A tryptophan, the largest of the amino acids, sits on a strand of the target considered here, a SPOR domain-containing protein from Sphingomonadales. The binder is a nanobody, numbered sequentially along its chain.

Target sequence: MDITKIEVPRERNEPVSPPPTLAHPARHWVQVATGKDISALAFDWRRIARKADKLLDGKGPFTTPWVEANRLLAGPYDTASAARLVVNQLKENGIDSFTFTSDAGQEIAPLD

Starting nanobody: QVQLVESGGGLVQAGGSLRLSCAASGRTISDYMVGWFRQAQGKEREFVATIMPGGSFIYYTNSVKGRFTISRDDATNTVYLQMNSLKPEDTAIYYCAATDEFDANYLFRPENYKYWGQGTQVTVSS

Every structure and binding outcome below is computed, with nothing measured in a laboratory.

The tryptophan is target W66. At the start, it and target F98 meet side chains from the binder's CDR2 and CDR3 loops. Binder S56 hydrogen-bonds to target D96, and the CDR3 backbone pairs with target T99. Each design changes the binder and is compared with the parent sequence, the best so far.

## Design 1

What does M52Y+Y59M do in CDR2?

Prediction: The design is much less likely to bind, by the model. In the parent, M52 rests on target D96 and F98, and Y59 on W66 and V67. The variant finds no reliable placement. A rigid ring may crowd position 52, while methionine gives up the aromatic face at 59.

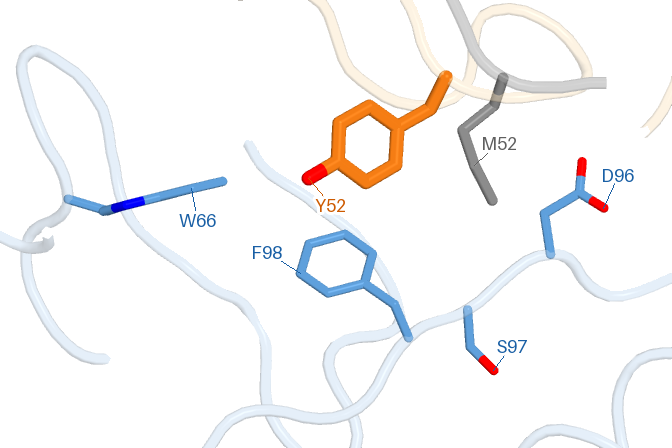
M52Y near target W66, D96 and F98, with the old side chain gray, the new one orange and target residues blue. In every panel, a dashed line is a polar contact in that particular model; the text goes by what most predictions agree on, which may be fewer bonds.

## Design 2

How does F57I+L107N, spanning CDR2 and CDR3, fare?

Prediction: Predicted affinity is far lower. Both original side chains lie against target W66 and F98, and the model cannot dock the variant with confidence. A polar asparagine plausibly suits these rings poorly, and isoleucine has less reach than phenylalanine.

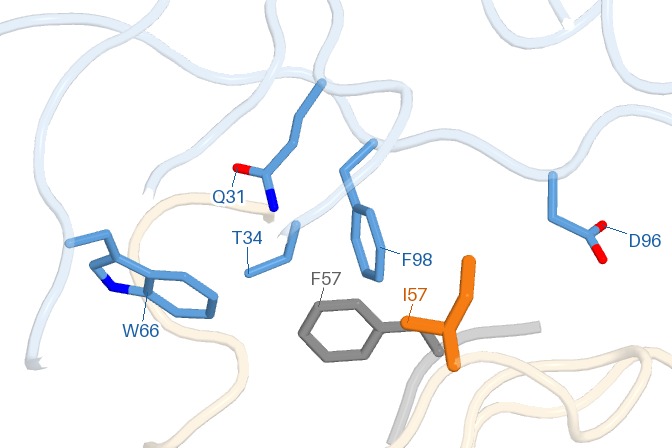
F57I laid onto the parent pose, near target W66, D96 and F98.

## Design 3

What follows from G54T+A104I, in CDR2 and CDR3?

Prediction: The pair is expected to help. G54 has no steady partner, whereas T54 packs on target D96 and hydrogen-bonds to it, including through the backbone. Binder G55 and S56 gain backbone bonds to D96 too. I104 keeps alanine's contacts with target F98, F100 and T99 and also reaches W66.

Binder F57 picks up target V32, while N105 stops packing on F100. The gain probably reflects hydrogen-bond donors gathering around an acid, a better-filled aromatic patch, or both. This becomes the parent sequence.

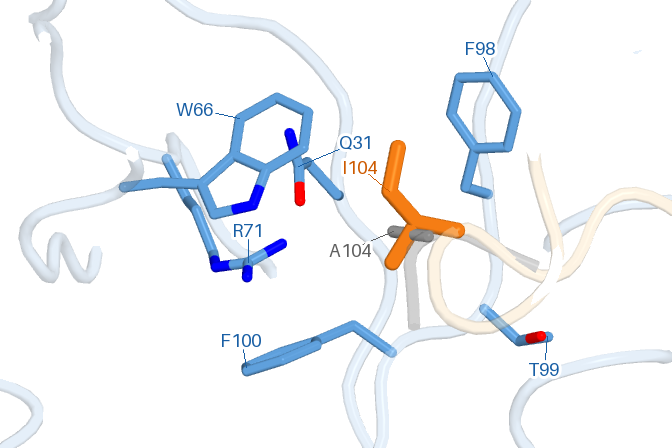
A104I among target W66, F98, T99 and F100.

## Design 4

What happens with G55I+I104R?

Prediction: Binding becomes far less likely, by the model, and no dependable complex emerges. The G55 backbone bonds to target D96, perhaps in a conformation isoleucine cannot easily adopt. Arginine would bring a charge among the aromatic rings that I104 touches, close to target R71.

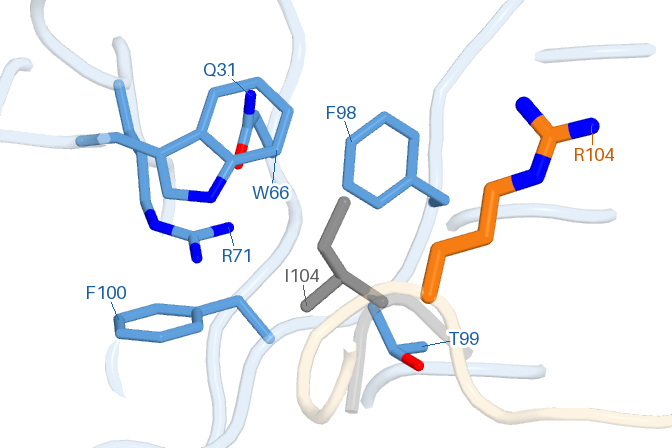
I104R near target W66, R71, F98 and F100.

## Design 5

What is the effect of T54R+Y106E?

Prediction: These changes are expected to hurt badly. T54 bonds to target D96, while Y106 in CDR3 has no regular partner. The variant's position is uncertain. Although arginine complements an acid in charge, it may be too long to replace threonine's close-range bonding.

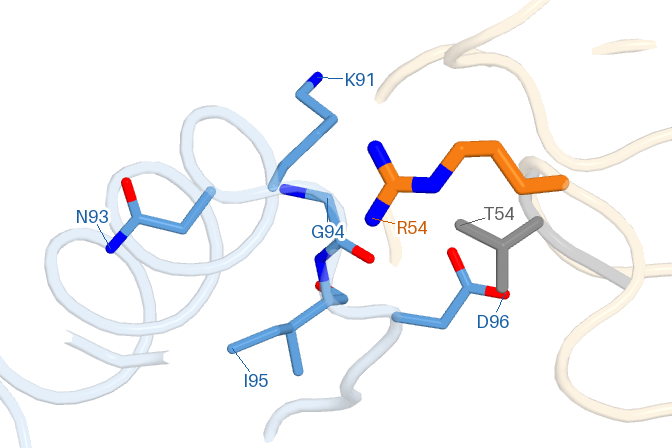
T54R laid onto the parent pose, near target K91, G94 and D96.

## Design 6

How does CDR3 respond to F102L+F108W?

Prediction: Modelled affinity falls steeply. F102 packs against target V87, K91 and F98, while F108 has no steady contact in this parent. With no trustworthy structure for the variant, it is unclear whether the smaller leucine or the bulkier tryptophan is responsible.

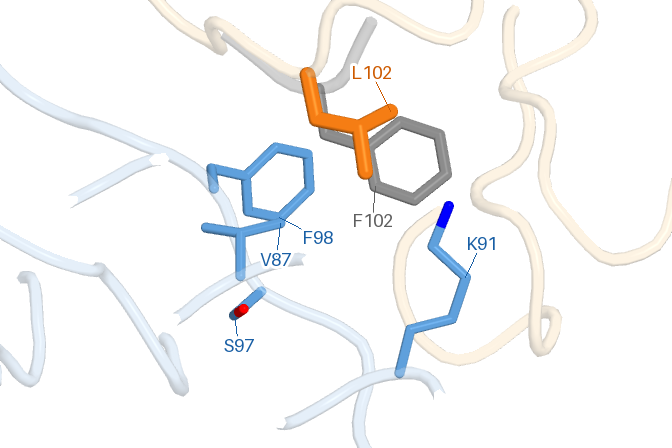
F102L beside target V87, K91 and F98.

## Design 7

What about T54I+I104V?

Prediction: The model makes binding much less likely and settles on no clear arrangement. Isoleucine lacks the hydroxyl that T54 offers target D96. Valine is one carbon smaller than I104 and may span target W66, F98 and F100 less well. Either loss could matter.

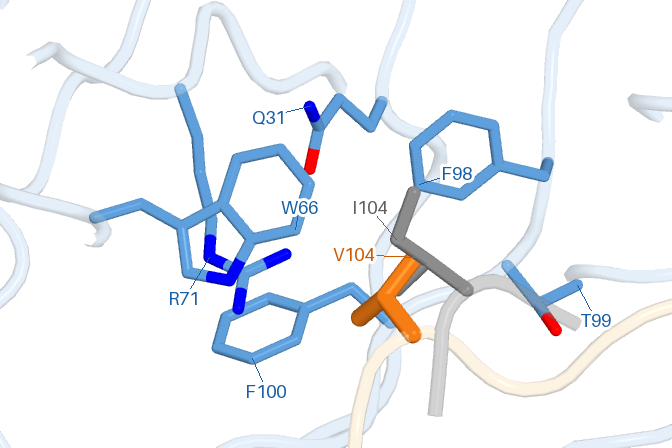
I104V near target W66, F98 and F100.

## Design 8

What does P53F+F57Y do to CDR2?

Prediction: Predicted affinity drops sharply, with no convincing pose. P53 only grazes target D96, but its ring may shape the loop. F57 lies against target V32, A33, D96 and F98, where an added hydroxyl might lack room.

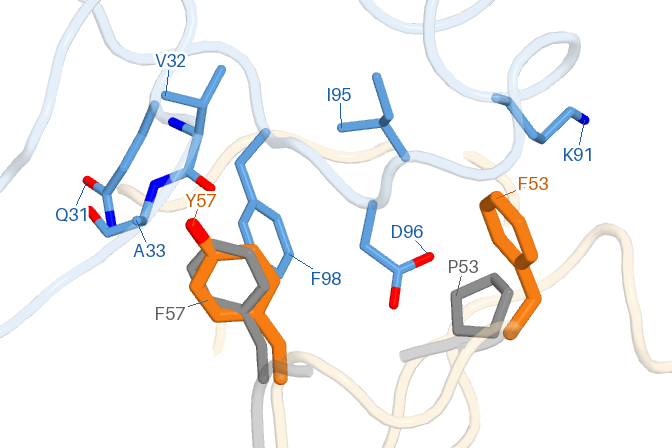
P53F+F57Y near target V32, A33, K91, D96 and F98.

## Design 9

How does Y59R+N105I compare?

Prediction: A large loss of affinity is expected. Y59 packs on target W66 and F98, and N105 hydrogen-bonds to the backbone of target T101. The variant cannot be placed reliably. It trades an aromatic ring for a charge, and an amide for a side chain unable to hydrogen-bond.

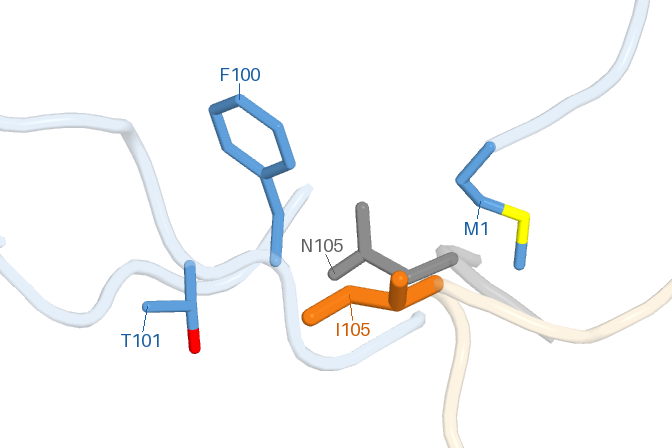
N105I laid onto the parent pose, near target F100 and T101.

## Design 10

Where does M52R+I104L lead?

Prediction: The design is far less likely to bind, by the model, and its docking is unresolved. Arginine may not fit where M52 meets target D96 and F98. Leucine matches isoleucine in size but branches differently, which could spoil packing on target W66, F98 and F100.

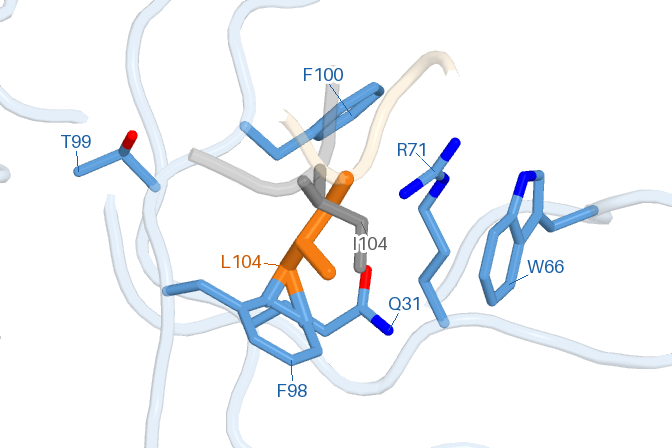
I104L among target W66, F98 and F100.

## Design 11

What comes of F57M+F102Q?

Prediction: The combination is expected to hurt considerably. M57 keeps the partners of F57: target V32, A33, D96 and F98. Q102 retains V87 and the backbone pairing with T99, but swaps packing on K91 and F98 for hydrogen bonds to K91 and the S97 backbone.

Binder Y59 gains target T34, and F108 regains W66. Lost aromatic packing may be costly here, but the contacts do not explain so large a drop.

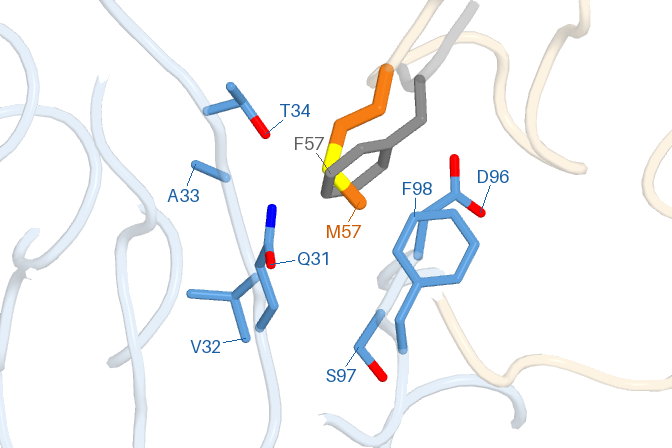
F57M against target V32, A33, D96 and F98.

## Design 12

What does G55H+N105V bring?

Prediction: Computed affinity is much lower, and no well-defined complex forms. Histidine may distort the turn where the G55 backbone meets target D96. Valine cannot reproduce the side-chain bond from N105 to target T101.

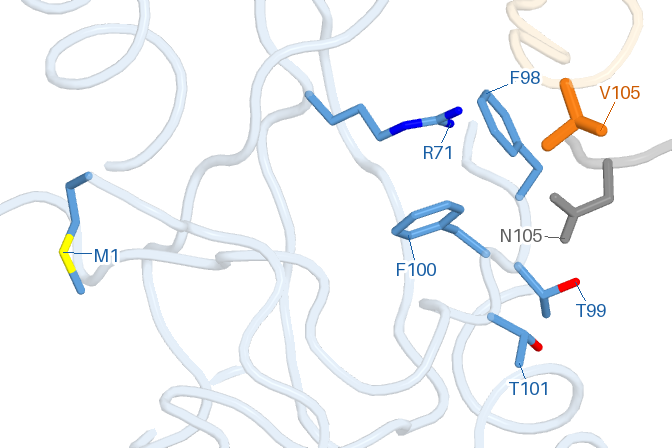
N105V near target R71, F100 and T101.

## Design 13

How does Y59E+D103N turn out?

Prediction: By the model, the chance of binding falls a long way. Y59 lies on target W66 and F98, while D103 only brushes F98 and T99. The variant's placement is doubtful. A carboxylate seems a poor substitute against aromatic rings, though D103N may also contribute.

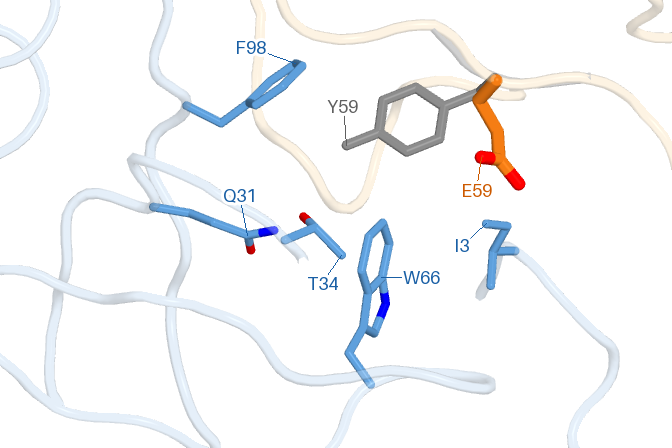
Y59E laid onto the parent pose, near target T34, W66 and F98.

## Design 14

What results from P53I+F102Y?

Prediction: This pair is expected to do substantial harm, and it yields no credible pose. Isoleucine removes proline's backbone constraint beside target D96. Tyrosine adds a hydroxyl where F102 meets target V87, K91 and F98. The contacts do not single out a cause.

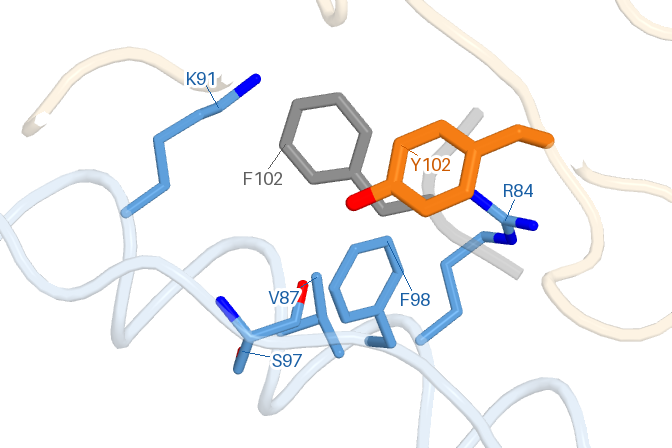
F102Y laid onto the parent pose, near target V87, K91 and F98.

## Design 15

What is the effect of P53L+R109N?

Prediction: Predicted affinity is far below the parent's. Where P53 skims target D96, L53 packs on K91, and binder D31 gains a salt bridge to that lysine. Position 109 has no steady contact either way.

However, binder Y59 and F102 both lose target F98, and F102 also loses K91. New contacts at the edge apparently do not repay losses at the centre.

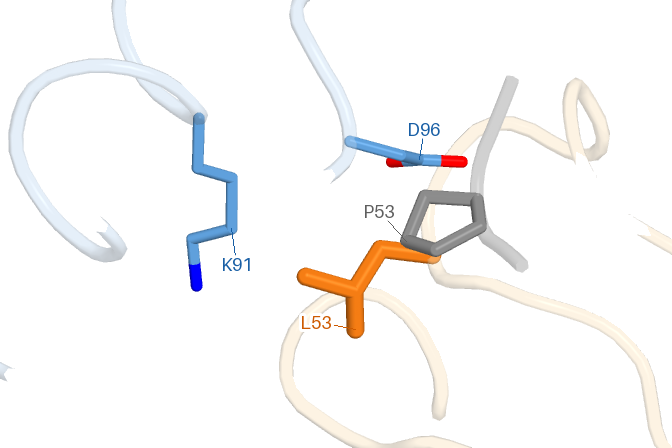
P53L beside target K91 and D96.

## Design 16

What happens with M52S+F102Q?

Prediction: The design is more likely to bind, by the model. S52 keeps methionine's contacts with target D96 and F98 and adds a hydrogen bond to D96. Q102 gives up packing on V87, K91 and F98, bonds to N88 on the target helix, and preserves the T99 pairing.

The binder shifts. Its F57 reaches target S97, I104 reaches Q31, and N105 touches P9. G55 and S56 lose their backbone bonds to D96, and Y59 leaves F98. Since F102Q also appears in design 11, its value seems to depend on context: the small serine may permit a position that suits glutamine. This is the new parent sequence.

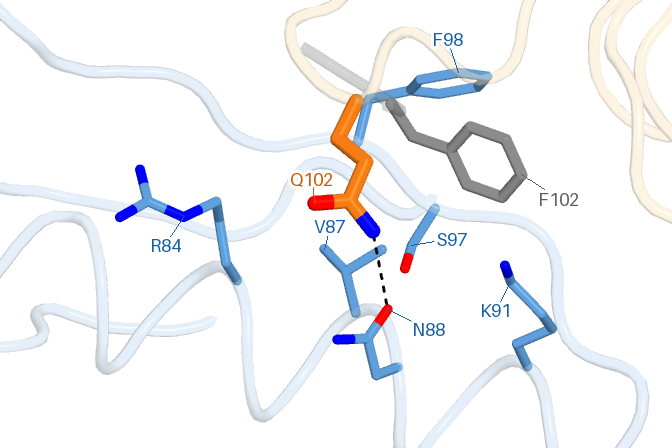
F102Q near target R84, V87, N88 and K91.

## Design 17

How does I104M+F108V fare in CDR3?

Prediction: Expected affinity declines steeply, and the model offers no firm pose. In this parent, I104 touches target Q31, W66 and F98, and F108 touches I3 and W66. A flexible methionine and a short valine probably cover the tryptophan less well.

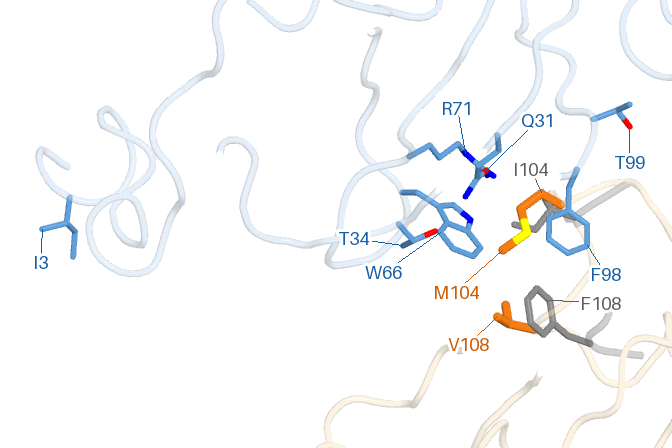
I104M+F108V near target I3, Q31, W66 and F98.

## Design 18

What does S56A+F57D do in CDR2?

Prediction: These changes are expected to hurt greatly, and docking is inconclusive. Alanine removes the hydroxyl that bonds to target D96. Aspartate replaces a ring packed against target residues including V32, A33 and F98, and would probably repel the adjacent D96.

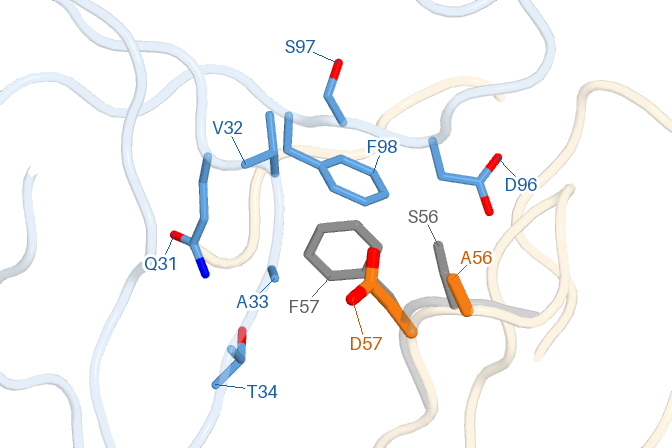
S56A+F57D laid onto the parent pose, near target V32, A33, D96 and F98.

## Design 19

What follows from F57M+N105D?

Prediction: Predicted affinity is higher. M57 keeps target V32, D96 and F98 but lets go of Q31, A33 and S97. Where N105 touches target P9, D105 forms a salt bridge with R71. That charge pairing plausibly helps while methionine preserves the hydrophobic contact, though neither change is tested alone. Both are carried forward.

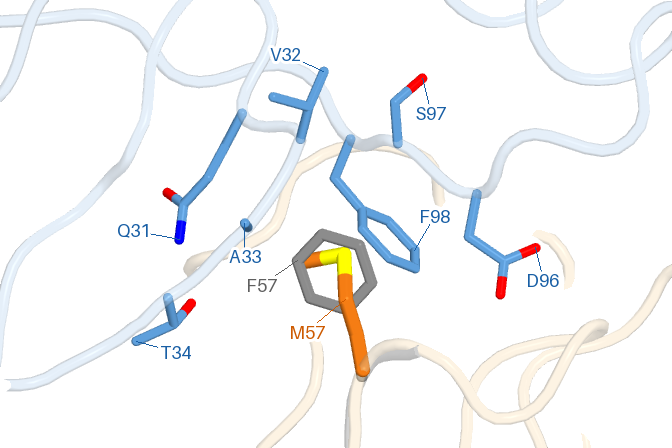
F57M near target V32, D96 and F98.

## What this target wants

Design 19 is the overall best, with a confidently modelled interface and far higher predicted affinity than the start. It carries M52S+G54T+F57M+F102Q+A104I+N105D.

Final nanobody: QVQLVESGGGLVQAGGSLRLSCAASGRTISDYMVGWFRQAQGKEREFVATISPTGSMIYYTNSVKGRFTISRDDATNTVYLQMNSLKPEDTAIYYCAATDEQDIDYLFRPENYKYWGQGTQVTVSS

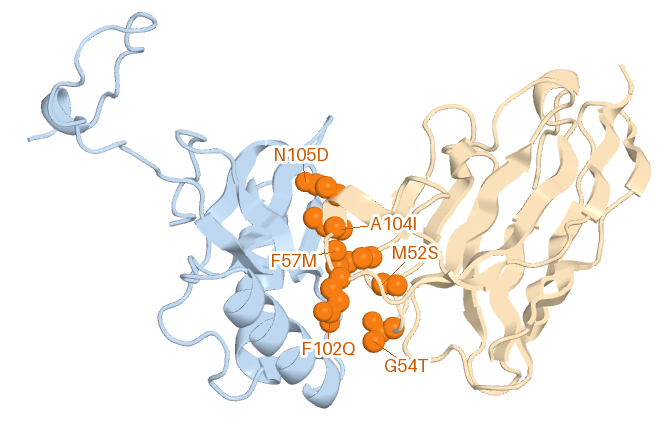
The final complex, with the target pale blue, the binder pale orange and side chains that differ from the start as orange spheres.

The predictions favor hydrophobic cover for target W66 and F98. Binder I104 touches both and also reaches F100. M57 and L107 lie on F98, and Y59 and F108 on W66. Around target D96, they favor the small hydroxyl side chains of S52, T54 and S56, in a loop that retains P53 and G55. In CDR3, they favor backbone pairing of positions 102 and 104 with target T99, glutamine at 102 facing N88 when serine occupies 52, and an acid at 105 facing R71.

The predictions disfavor designs with large replacements at binder positions 52 to 55, charges at 57, 59 or 104, or even close substitutes for I104. Because every change comes paired with another, these preferences are inferences, and a change from a poor combination can still belong in a better one.